A glutamine sits midway along a helix of the target, a STAS/SEC14 domain-containing protein from Plesiocystis pacifica, and the binding loops of the starting nanobody converged on it. That 124-residue binder was altered round by round, each time working from the best design so far. All structures and all gains or losses in binding described here were computed, and none was checked by experiment.

Target sequence: MKHSMQWHDDLLVVAVEGLVKPEEARSLGLQMIEMLSDVRPRLVLLDYTRMTVALSLETRRATREVAEGLTWDRAAIYGITNINRMVLRVLVTLLGMANNTQFFATEAEARAWLQAHHA

Starting nanobody: QVQLVESVGGLVQPGDSLRLSCAASGPTFRLFAMAWFRQVPGKEREFVSHIFSRGITEYADSVEGRFTISRDSAKRTVYLQMNTLAPEDTAAYYCAAVAEARWNLYYPENYDSWGQGTLVTVSS

Predicted complex (target, then binder):
Amino acid sequence: MKHSMQWHDDLLVVAVEGLVKPEEARSLGLQMIEMLSDVRPRLVLLDYTRMTVALSLETRRATREVAEGLTWDRAAIYGITNINRMVLRVLVTLLGMANNTQFFATEAEARAWLQAHHA
Amino acid sequence: QVQLVESVGGLVQPGDSLRLSCAASGPTFRLFAMAWFRQVPGKEREFVSHIFSRGITEYADSVEGRFTISRDSAKRTVYLQMNTLAPEDTAAYYCAAVAEARWNLYYPENYDSWGQGTLVTVSS
């Protein structure tokens, strides 16, 4: 199974699988920008439970570049390893998104936090 | 399935410009993205550019700054303006379309529909 991105009601659900190549991160990020353009609130659930390989330096750079165009009201990330969580936490902080991006151990915790959002 | 028809390509000199068009027709559901790929004989199709329905664009490094993808929202037509053409741009150019998000839109196998291709030759 490959990475996927689908609407589930008003929530954009993105799941990654295995290794994330730089071009994949860029493609998914651009598609997220497209899909979130006319949506309010912009709620994203990122499922990293099946990501098996640490993010390469090239993928981190590609992620940062595409994320400069991303805007969301809340994004919840779950199932991420400690190493990748530390990398992504630094990235979201550098992009000024730390207050609206949170990390969780489980999908249930992530969804509950997103559902507590008030428009 | 969506049908895609490319304009006629051409034979041009280095430094010339050429504009390709691709018209989409068929079922009424929305297209998520349209793209241009190109192929040199003996090589795999390579990504040139795509444009999302809302106008976000992306380009291969080899063409960025020289090529511009655009669309006519009234007619489901995408254009590729190719400026400063070089012999390395010689290829069959293919239009592609996809109805929904995919895991990697730089990969040709993730597109649902394809044109038959049009030849662009840049002589020396």
């Amino acid at each position: 199974m490959k990475h996927s991105m689908q609407w589930h009601d008003d929530l954009l659900v993105v799941a990654v699988e295995g290794l994330v190549k730089p071009e994949e991160a860029r493609s998914l990020g651009l598609q997220m920008i497209e899909m979130l353009s006319d949506v309010r609130p912009r709620l994203v659930l990122l499922d990293y439970t099946r990501m098996t390989v640490a993010l390469s330096l090239e993928t981190r750079r590609a992620t940062r570049e595409v994320a400069e165009g991303l805007t969301w009201d809340r994004a919840a990330i779950y199932g991420i390893t400690n190493i990748n969580r530390m990398v992504l936490r630094v990235l979201v902080t550098l992009l000024g998104m730390a207050n609206n991006t949170q990390f969780f151990a489980t999908e249930a915790e992530a969804r509950a936090w997103l559902q507590a959002h008030h428009a | 399935q969506v049908q895609l028809v490319e304009s006629v390509g051409g034979l041009v000199q280095p430094g010339d410009s050429l504009r390709l068009s691709c018209a989409a027709s068929g079922p009424t559901f929305r297209l998520f993205a349209m793209a241009w790929f190109r192929q040199v004989p003996g090589k795999e199709r390579e990504f040139v550019s795509h444009i999302f329905s809302r106008g976000i664009t992306e380009y291969a490094d080899s063409v960025e700054g020289r090529f511009t993808i655009s669309r006519d929202s009234a007619k489901r037509t995408v254009y590729l303006q190719m400026n400063t053409l070089a012999p390395e741009d010689t290829a069959a150019y293919y239009c592609a379309a996809v109805a929904e998000a995919r895991w990697n839109l730089y990969y040709p196998e993730n597109y649902d529909s394809w044109g038959q291709g049009t030849l662009v030759t840049v002589s020396s």

Residues are numbered sequentially along each chain, not by an antibody scheme. The glutamine is the target's Gln31. The binder's CDR1 and CDR2 loops covered the target from Leu30 to Asp38, while CDR3 reached along the helix to Glu23 and across to Lys2 and His3.

## Round 1: F52L and L105N

Binding to the target under F52L and L105N was predicted to be severely impaired. The binder's Phe52 had rested against the target's Leu30, Gln31 and Glu34, while its Leu105 touched Gln31 and made a backbone hydrogen bond to Ser27. The variant could not be placed reliably. Both changes removed nonpolar surface, a plausible cause, but their effects cannot be separated.

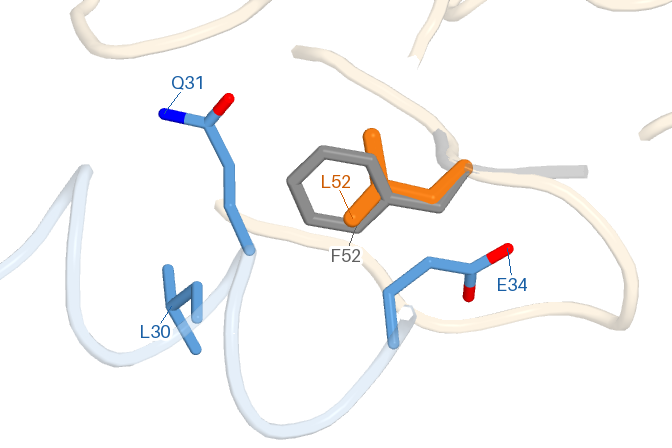
F52L laid onto the earlier pose, with the old side chain gray, the new one orange, and target residues Leu30, Gln31 and Glu34 blue. In every panel, a dashed line is a polar contact in that particular model; the text goes by what most predictions agree on, which may be fewer bonds.

## Round 2: N104F

Think of N104F as a major downgrade to predicted binding. Asn104 in CDR3 had leaned on the target's Glu24, and with phenylalanine no dependable pose emerged. A bulky, greasy ring probably suits that acidic neighbor less than a small polar amide does.

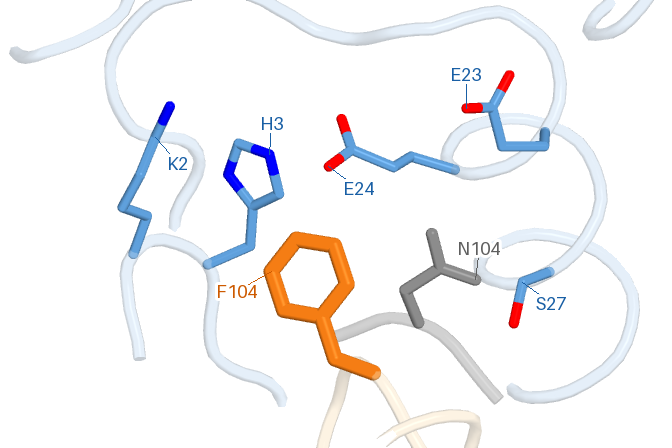
N104F with target residues Lys2, His3, Glu23, Glu24 and Ser27.

## Round 3: Y106S

Following Y106S, the modelled complex showed far weaker binding. Tyr106 in CDR3 had lain across the target's Glu23, Arg26 and Ser27. Serine is probably too short to span that turn of helix, though the variant's placement was too uncertain to tell.

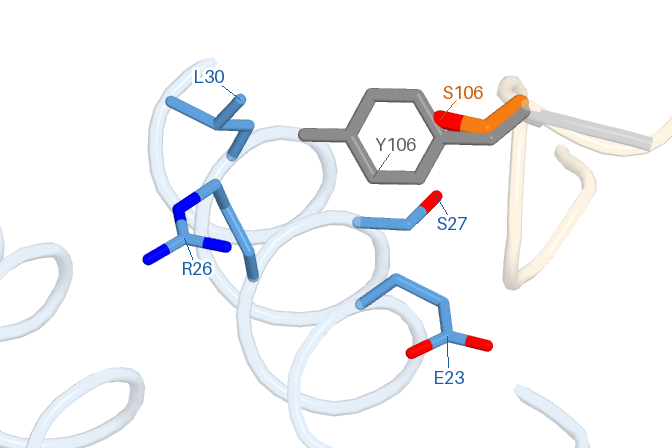
Y106S laid onto the earlier pose, beside target residues Glu23, Arg26, Ser27 and Leu30.

## Round 4: F52E and N104S

F52E and N104S in the binder were expected to lower affinity sharply, and no trustworthy pose remained. The first change put a negative charge where a ring had met the target's nonpolar Leu30 and acidic Glu34. The second shortened the side chain facing its Glu24. Either could have hurt, and the starting nanobody remained the best design so far.

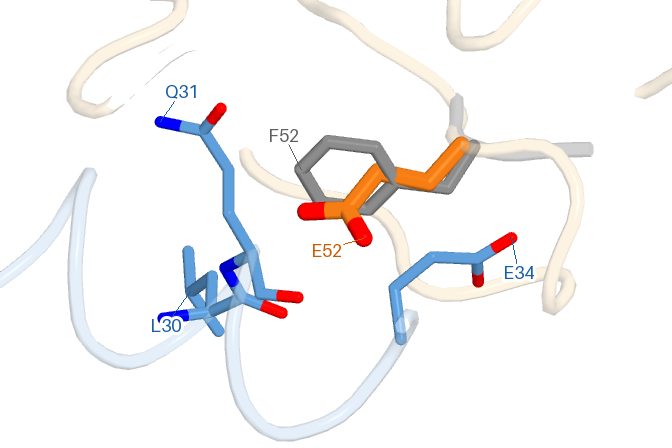
F52E laid onto the earlier pose, beside target residues Leu30, Gln31 and Glu34.

## Round 5: F32I

When F32I went into the binder, predicted affinity rose. Phe32 in CDR1 had touched the target's Gln31, Glu34 and Met35, whereas isoleucine touched only Met35. Elsewhere, the binder's Ala101 gained contact with the target's Met5, while its Arg54 stopped packing against Asp38 and its Ile56 against Glu34. A smaller nonpolar side chain may have let the loops settle more comfortably. F32I was carried forward.

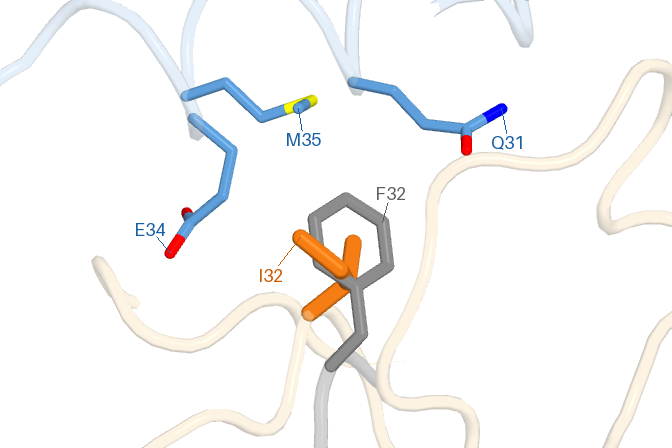
F32I with target residues Gln31, Glu34 and Met35.

## Round 6: R102L

Under R102L, computed binding was greatly impaired. Arg102 in CDR3 had made a backbone hydrogen bond to the target's Gln31, and the leucine variant found no convincing position. A backbone bond can in principle survive a side-chain swap, so this contact alone does not explain the loss.

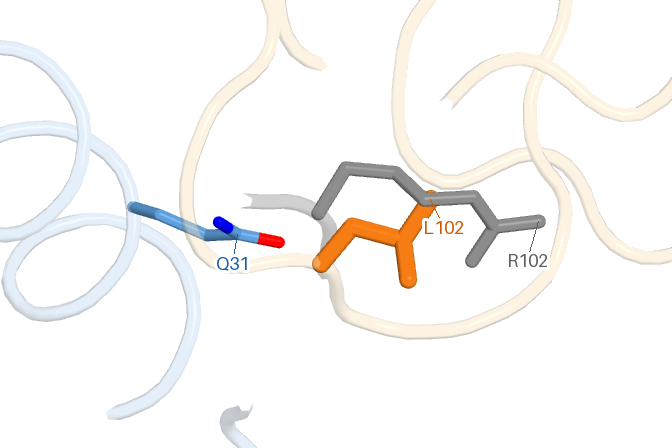
R102L beside the target's Gln31.

## Round 7: I32K and E58W

Think of I32K with E58W as a steep downgrade in the predictions. The binder's Ile32 had touched the target's Met35, and its Glu58 had touched Leu30; afterwards the pose was unreliable. Lysine may have brought charge into a greasy spot, or tryptophan may have crowded the helix, but neither was tested alone.

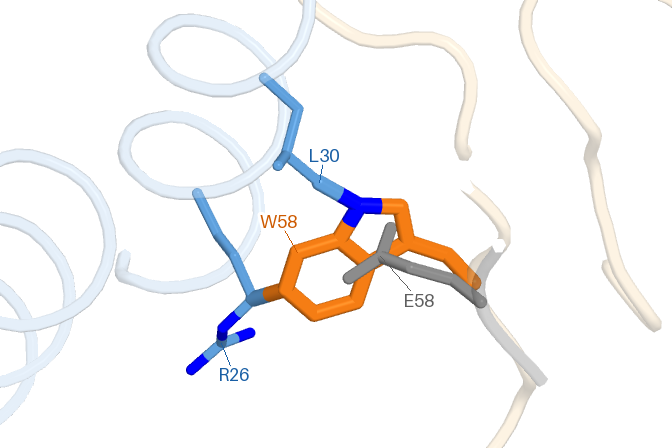
E58W with target residues Arg26 and Leu30.

## Round 8: L105P

Following L105P, the complex showed much poorer predicted binding and no well-defined pose. The binder's Leu105 had offered a backbone hydrogen bond to the target's Ser27 and packing against Gln31. Proline lacks a backbone NH and restricts a loop's shape, so it could have disrupted both.

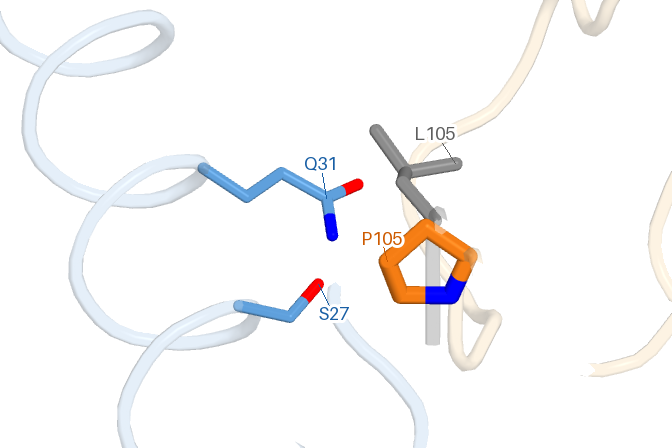
L105P with target residues Ser27 and Gln31.

## Round 9: I32F and Y106I

I32F and Y106I were expected to lower affinity drastically. Without a reliable pose, neither position 32's contact with the target's Met35 nor position 106's with Glu23, Arg26 and Ser27 could be traced. Since I32F restored the original residue, this was simply the starting design plus Y106I, which points to the missing tyrosine as the main problem.

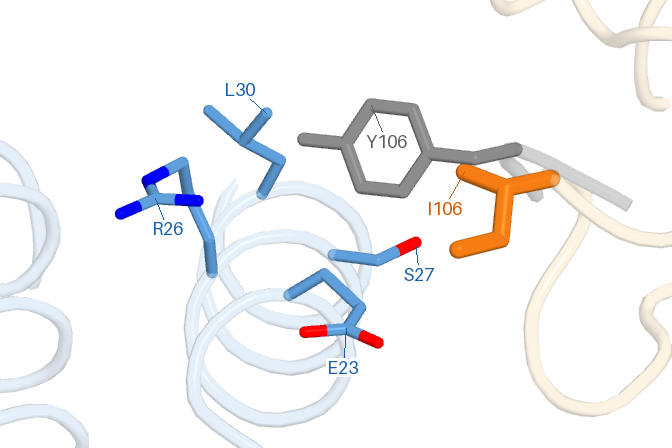
Y106I with target residues Glu23, Arg26, Ser27 and Leu30.

## Round 10: S53R and Y106I

When S53R and Y106I went in together, computed affinity fell a long way. Ser53 in CDR2 had hydrogen-bonded to the target's Glu34, which arginine only grazed. The binder's Ile106 touched Glu23 and Glu24, giving up Arg26 and Ser27.

The whole pose shifted: the binder's Glu58 gained a hydrogen bond to the target's Ser27, but its Arg102 lost the bond to Gln31 and its Ala101 left Met5. The new contacts apparently did not make up for the old.

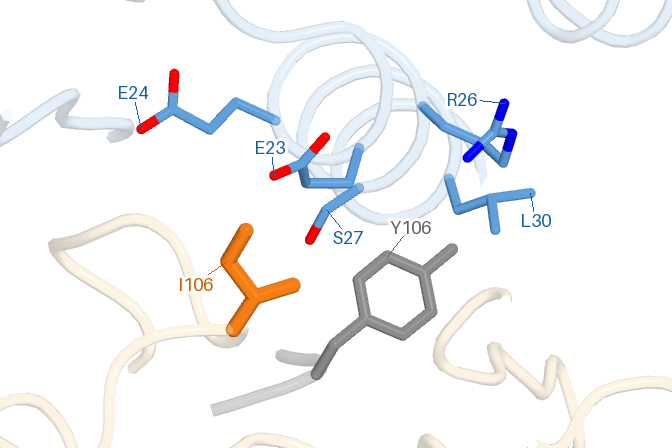
Y106I with target residues Glu23, Glu24, Arg26, Ser27 and Leu30.

## Round 11: S53R and Y106L

Binding under S53R and Y106L was predicted to be heavily impaired. The binder's Arg53 again only brushed the target's Glu34, while its Leu106 kept Glu23 and Ser27 but missed Arg26. In the shifted pose, the binder's Arg102 traded its bond to Gln31 for a backbone pairing with the target's Met5. Leucine may be a poor substitute for a flat ring, though S53R could share the blame.

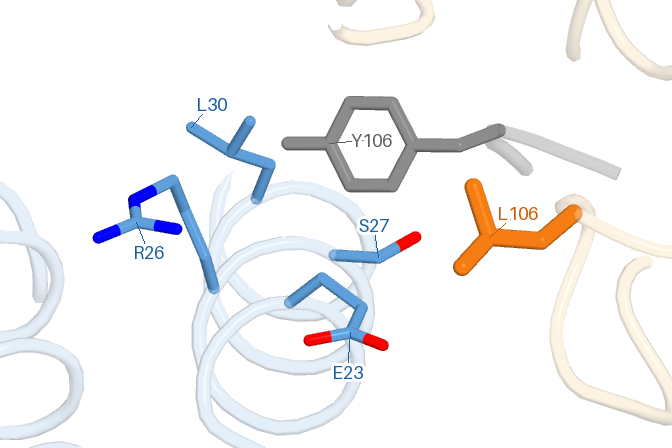
Y106L with target residues Glu23, Arg26, Ser27 and Leu30.

## Round 12: A101S

Think of A101S as a downgrade to modelled binding. Ala101 in CDR3 had nestled against the target's Met5 and Met35. Serine kept both contacts and added a hydrogen bond to the Met5 backbone, while the binder's Tyr106 lost touch with the target's Arg26. Taking a hydroxyl out of water and placing it among methionines may have cost more than the new bond repaid.

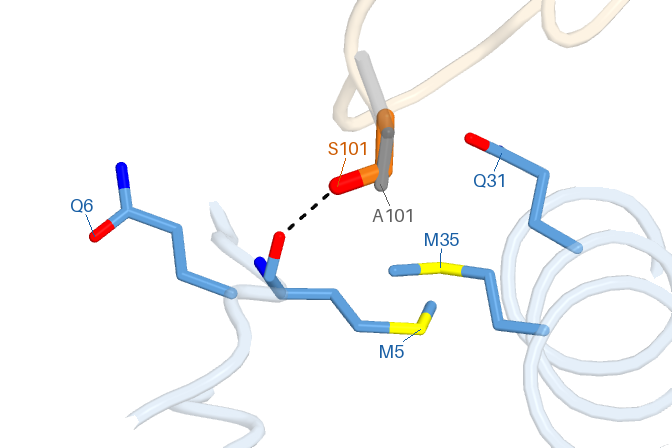
A101S with target residues Met5, Gln6, Gln31 and Met35.

## Round 13: W103L

W103L in the binder was expected to cut affinity severely. Trp103 in CDR3 had bridged the target's Lys2 and His3 and the helix at Glu24, and the variant could not be positioned with confidence. Leucine probably lacks the breadth to cover that surface. The best design so far still carried only F32I.

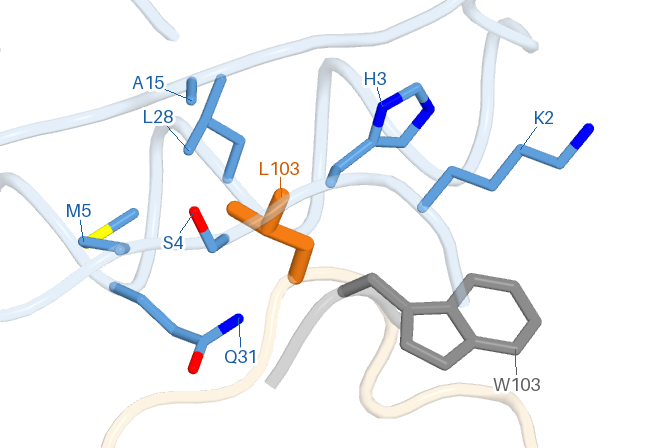
W103L with target residues including Lys2, His3, Met5 and Leu28.

## Round 14: I32L and R54G

When I32L and R54G were put into the binder, predicted affinity rose. Leu32 met the target's Gln31 and Glu34 instead of Met35. Gly54 in CDR2 kept the backbone hydrogen bond to Glu34 while shedding arginine's packing against Glu34 and Ser37, and the binder's Ser53 lost its hydrogen bond to Glu34.

Leucine may fit the helix better, or glycine's flexibility may relax the loop, but the credit cannot be divided. Both changes were carried forward.

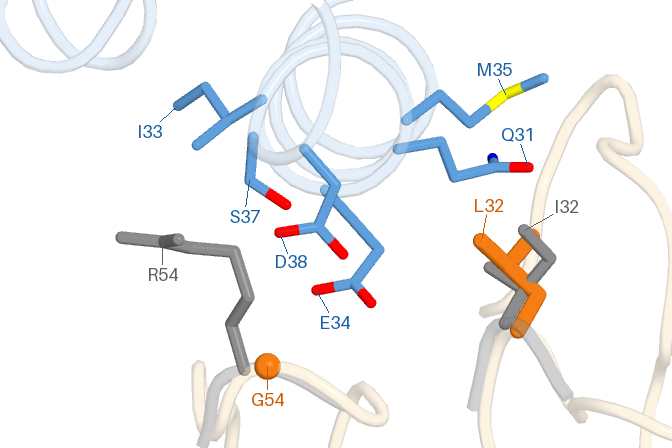
R54G and I32L with target residues Gln31, Ile33, Glu34, Met35, Ser37 and Asp38.

## Round 15: W103L

Under W103L, now alongside Leu32 and Gly54, predicted binding was again greatly impaired. This time the contacts could be read: leucine kept the target's His3 and reached Leu28, but lost Lys2 and Glu24. Similar outcomes in both backgrounds suggest that being nonpolar is not enough here, and that tryptophan's broad ring matters.

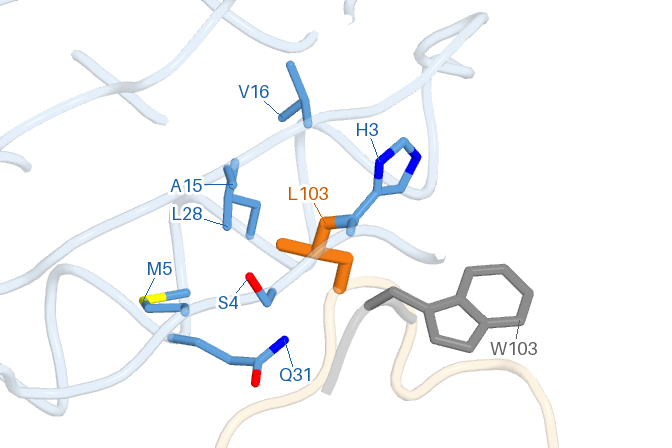
W103L with target residues including His3, Met5, Leu28 and Gln31.

## Round 16: Y107D

Think of Y107D as an upgrade to predicted binding. Tyr107 in CDR3 had hydrogen-bonded to the target's Glu23 in the starting design, but by now it only skimmed Lys21 and Glu23. Aspartate made no persistent contact with the target, so the contacts do not explain the gain. The change was kept.

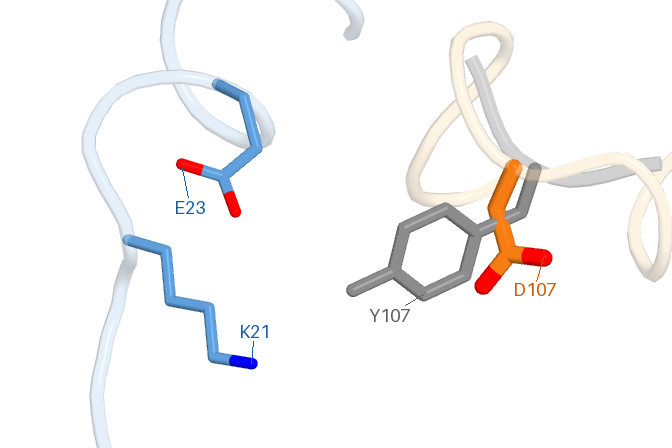
Y107D with target residues Lys21 and Glu23.

## The resulting design

The best design overall came from round 16. It differed from the start by F32L (by way of isoleucine), R54G and Y107D, and it was predicted to bind far better, with a confidently modelled interface.

Final sequence: QVQLVESVGGLVQPGDSLRLSCAASGPTFRLLAMAWFRQVPGKEREFVSHIFSGGITEYADSVEGRFTISRDSAKRTVYLQMNTLAPEDTAAYYCAAVAEARWNLYDPENYDSWGQGTLVTVSS

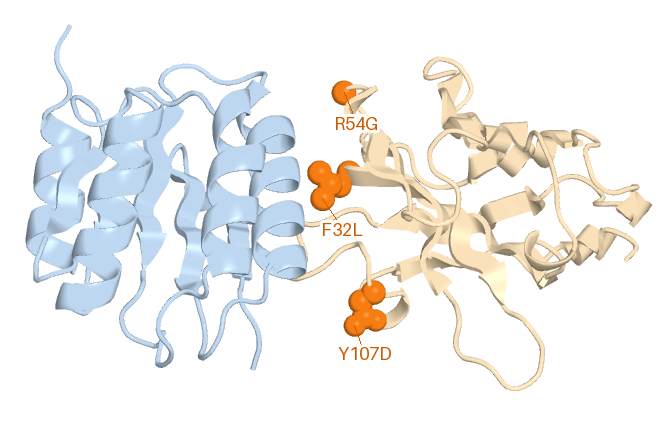
The whole final complex, with the target pale blue, the binder pale orange, and side chains that differ from the start as orange spheres.

## What this target wants

The predictions favor a binder that covers the target's helix from Glu23 to Met35 and reaches over to its N-terminus. In CDR3, that means broad aromatic rings: Trp103 against the target's Lys2 and His3, and Tyr106 across its Glu23, Arg26 and Ser27. They also favor a small nonpolar Ala101 by the target's methionines, a compact polar Asn104 by its Glu24, and keeping Arg102 and Leu105, with their backbone hydrogen bonds to Gln31 and Ser27.

In the other loops, the favored pairing was a medium aliphatic Leu32 against the target's Gln31 and Glu34 with Gly54, which bonds to Glu34 through backbone alone. The binder's Phe52, Ile56 and Glu58 completed the packing around the target's Leu30 and Ile33, though none was tested by itself. At binder position 107, on the fringe, aspartate was preferred to tyrosine.

The predictions argue against shrinking the rings at 103 and 106, or putting a bulky ring at 104, proline at 105, leucine at 102 or serine at 101. Charges at 32 and 52 also look risky, although they were tried only in paired changes. An added hydrogen bond was no guarantee of better predicted binding, so preserve the fit along the helix first.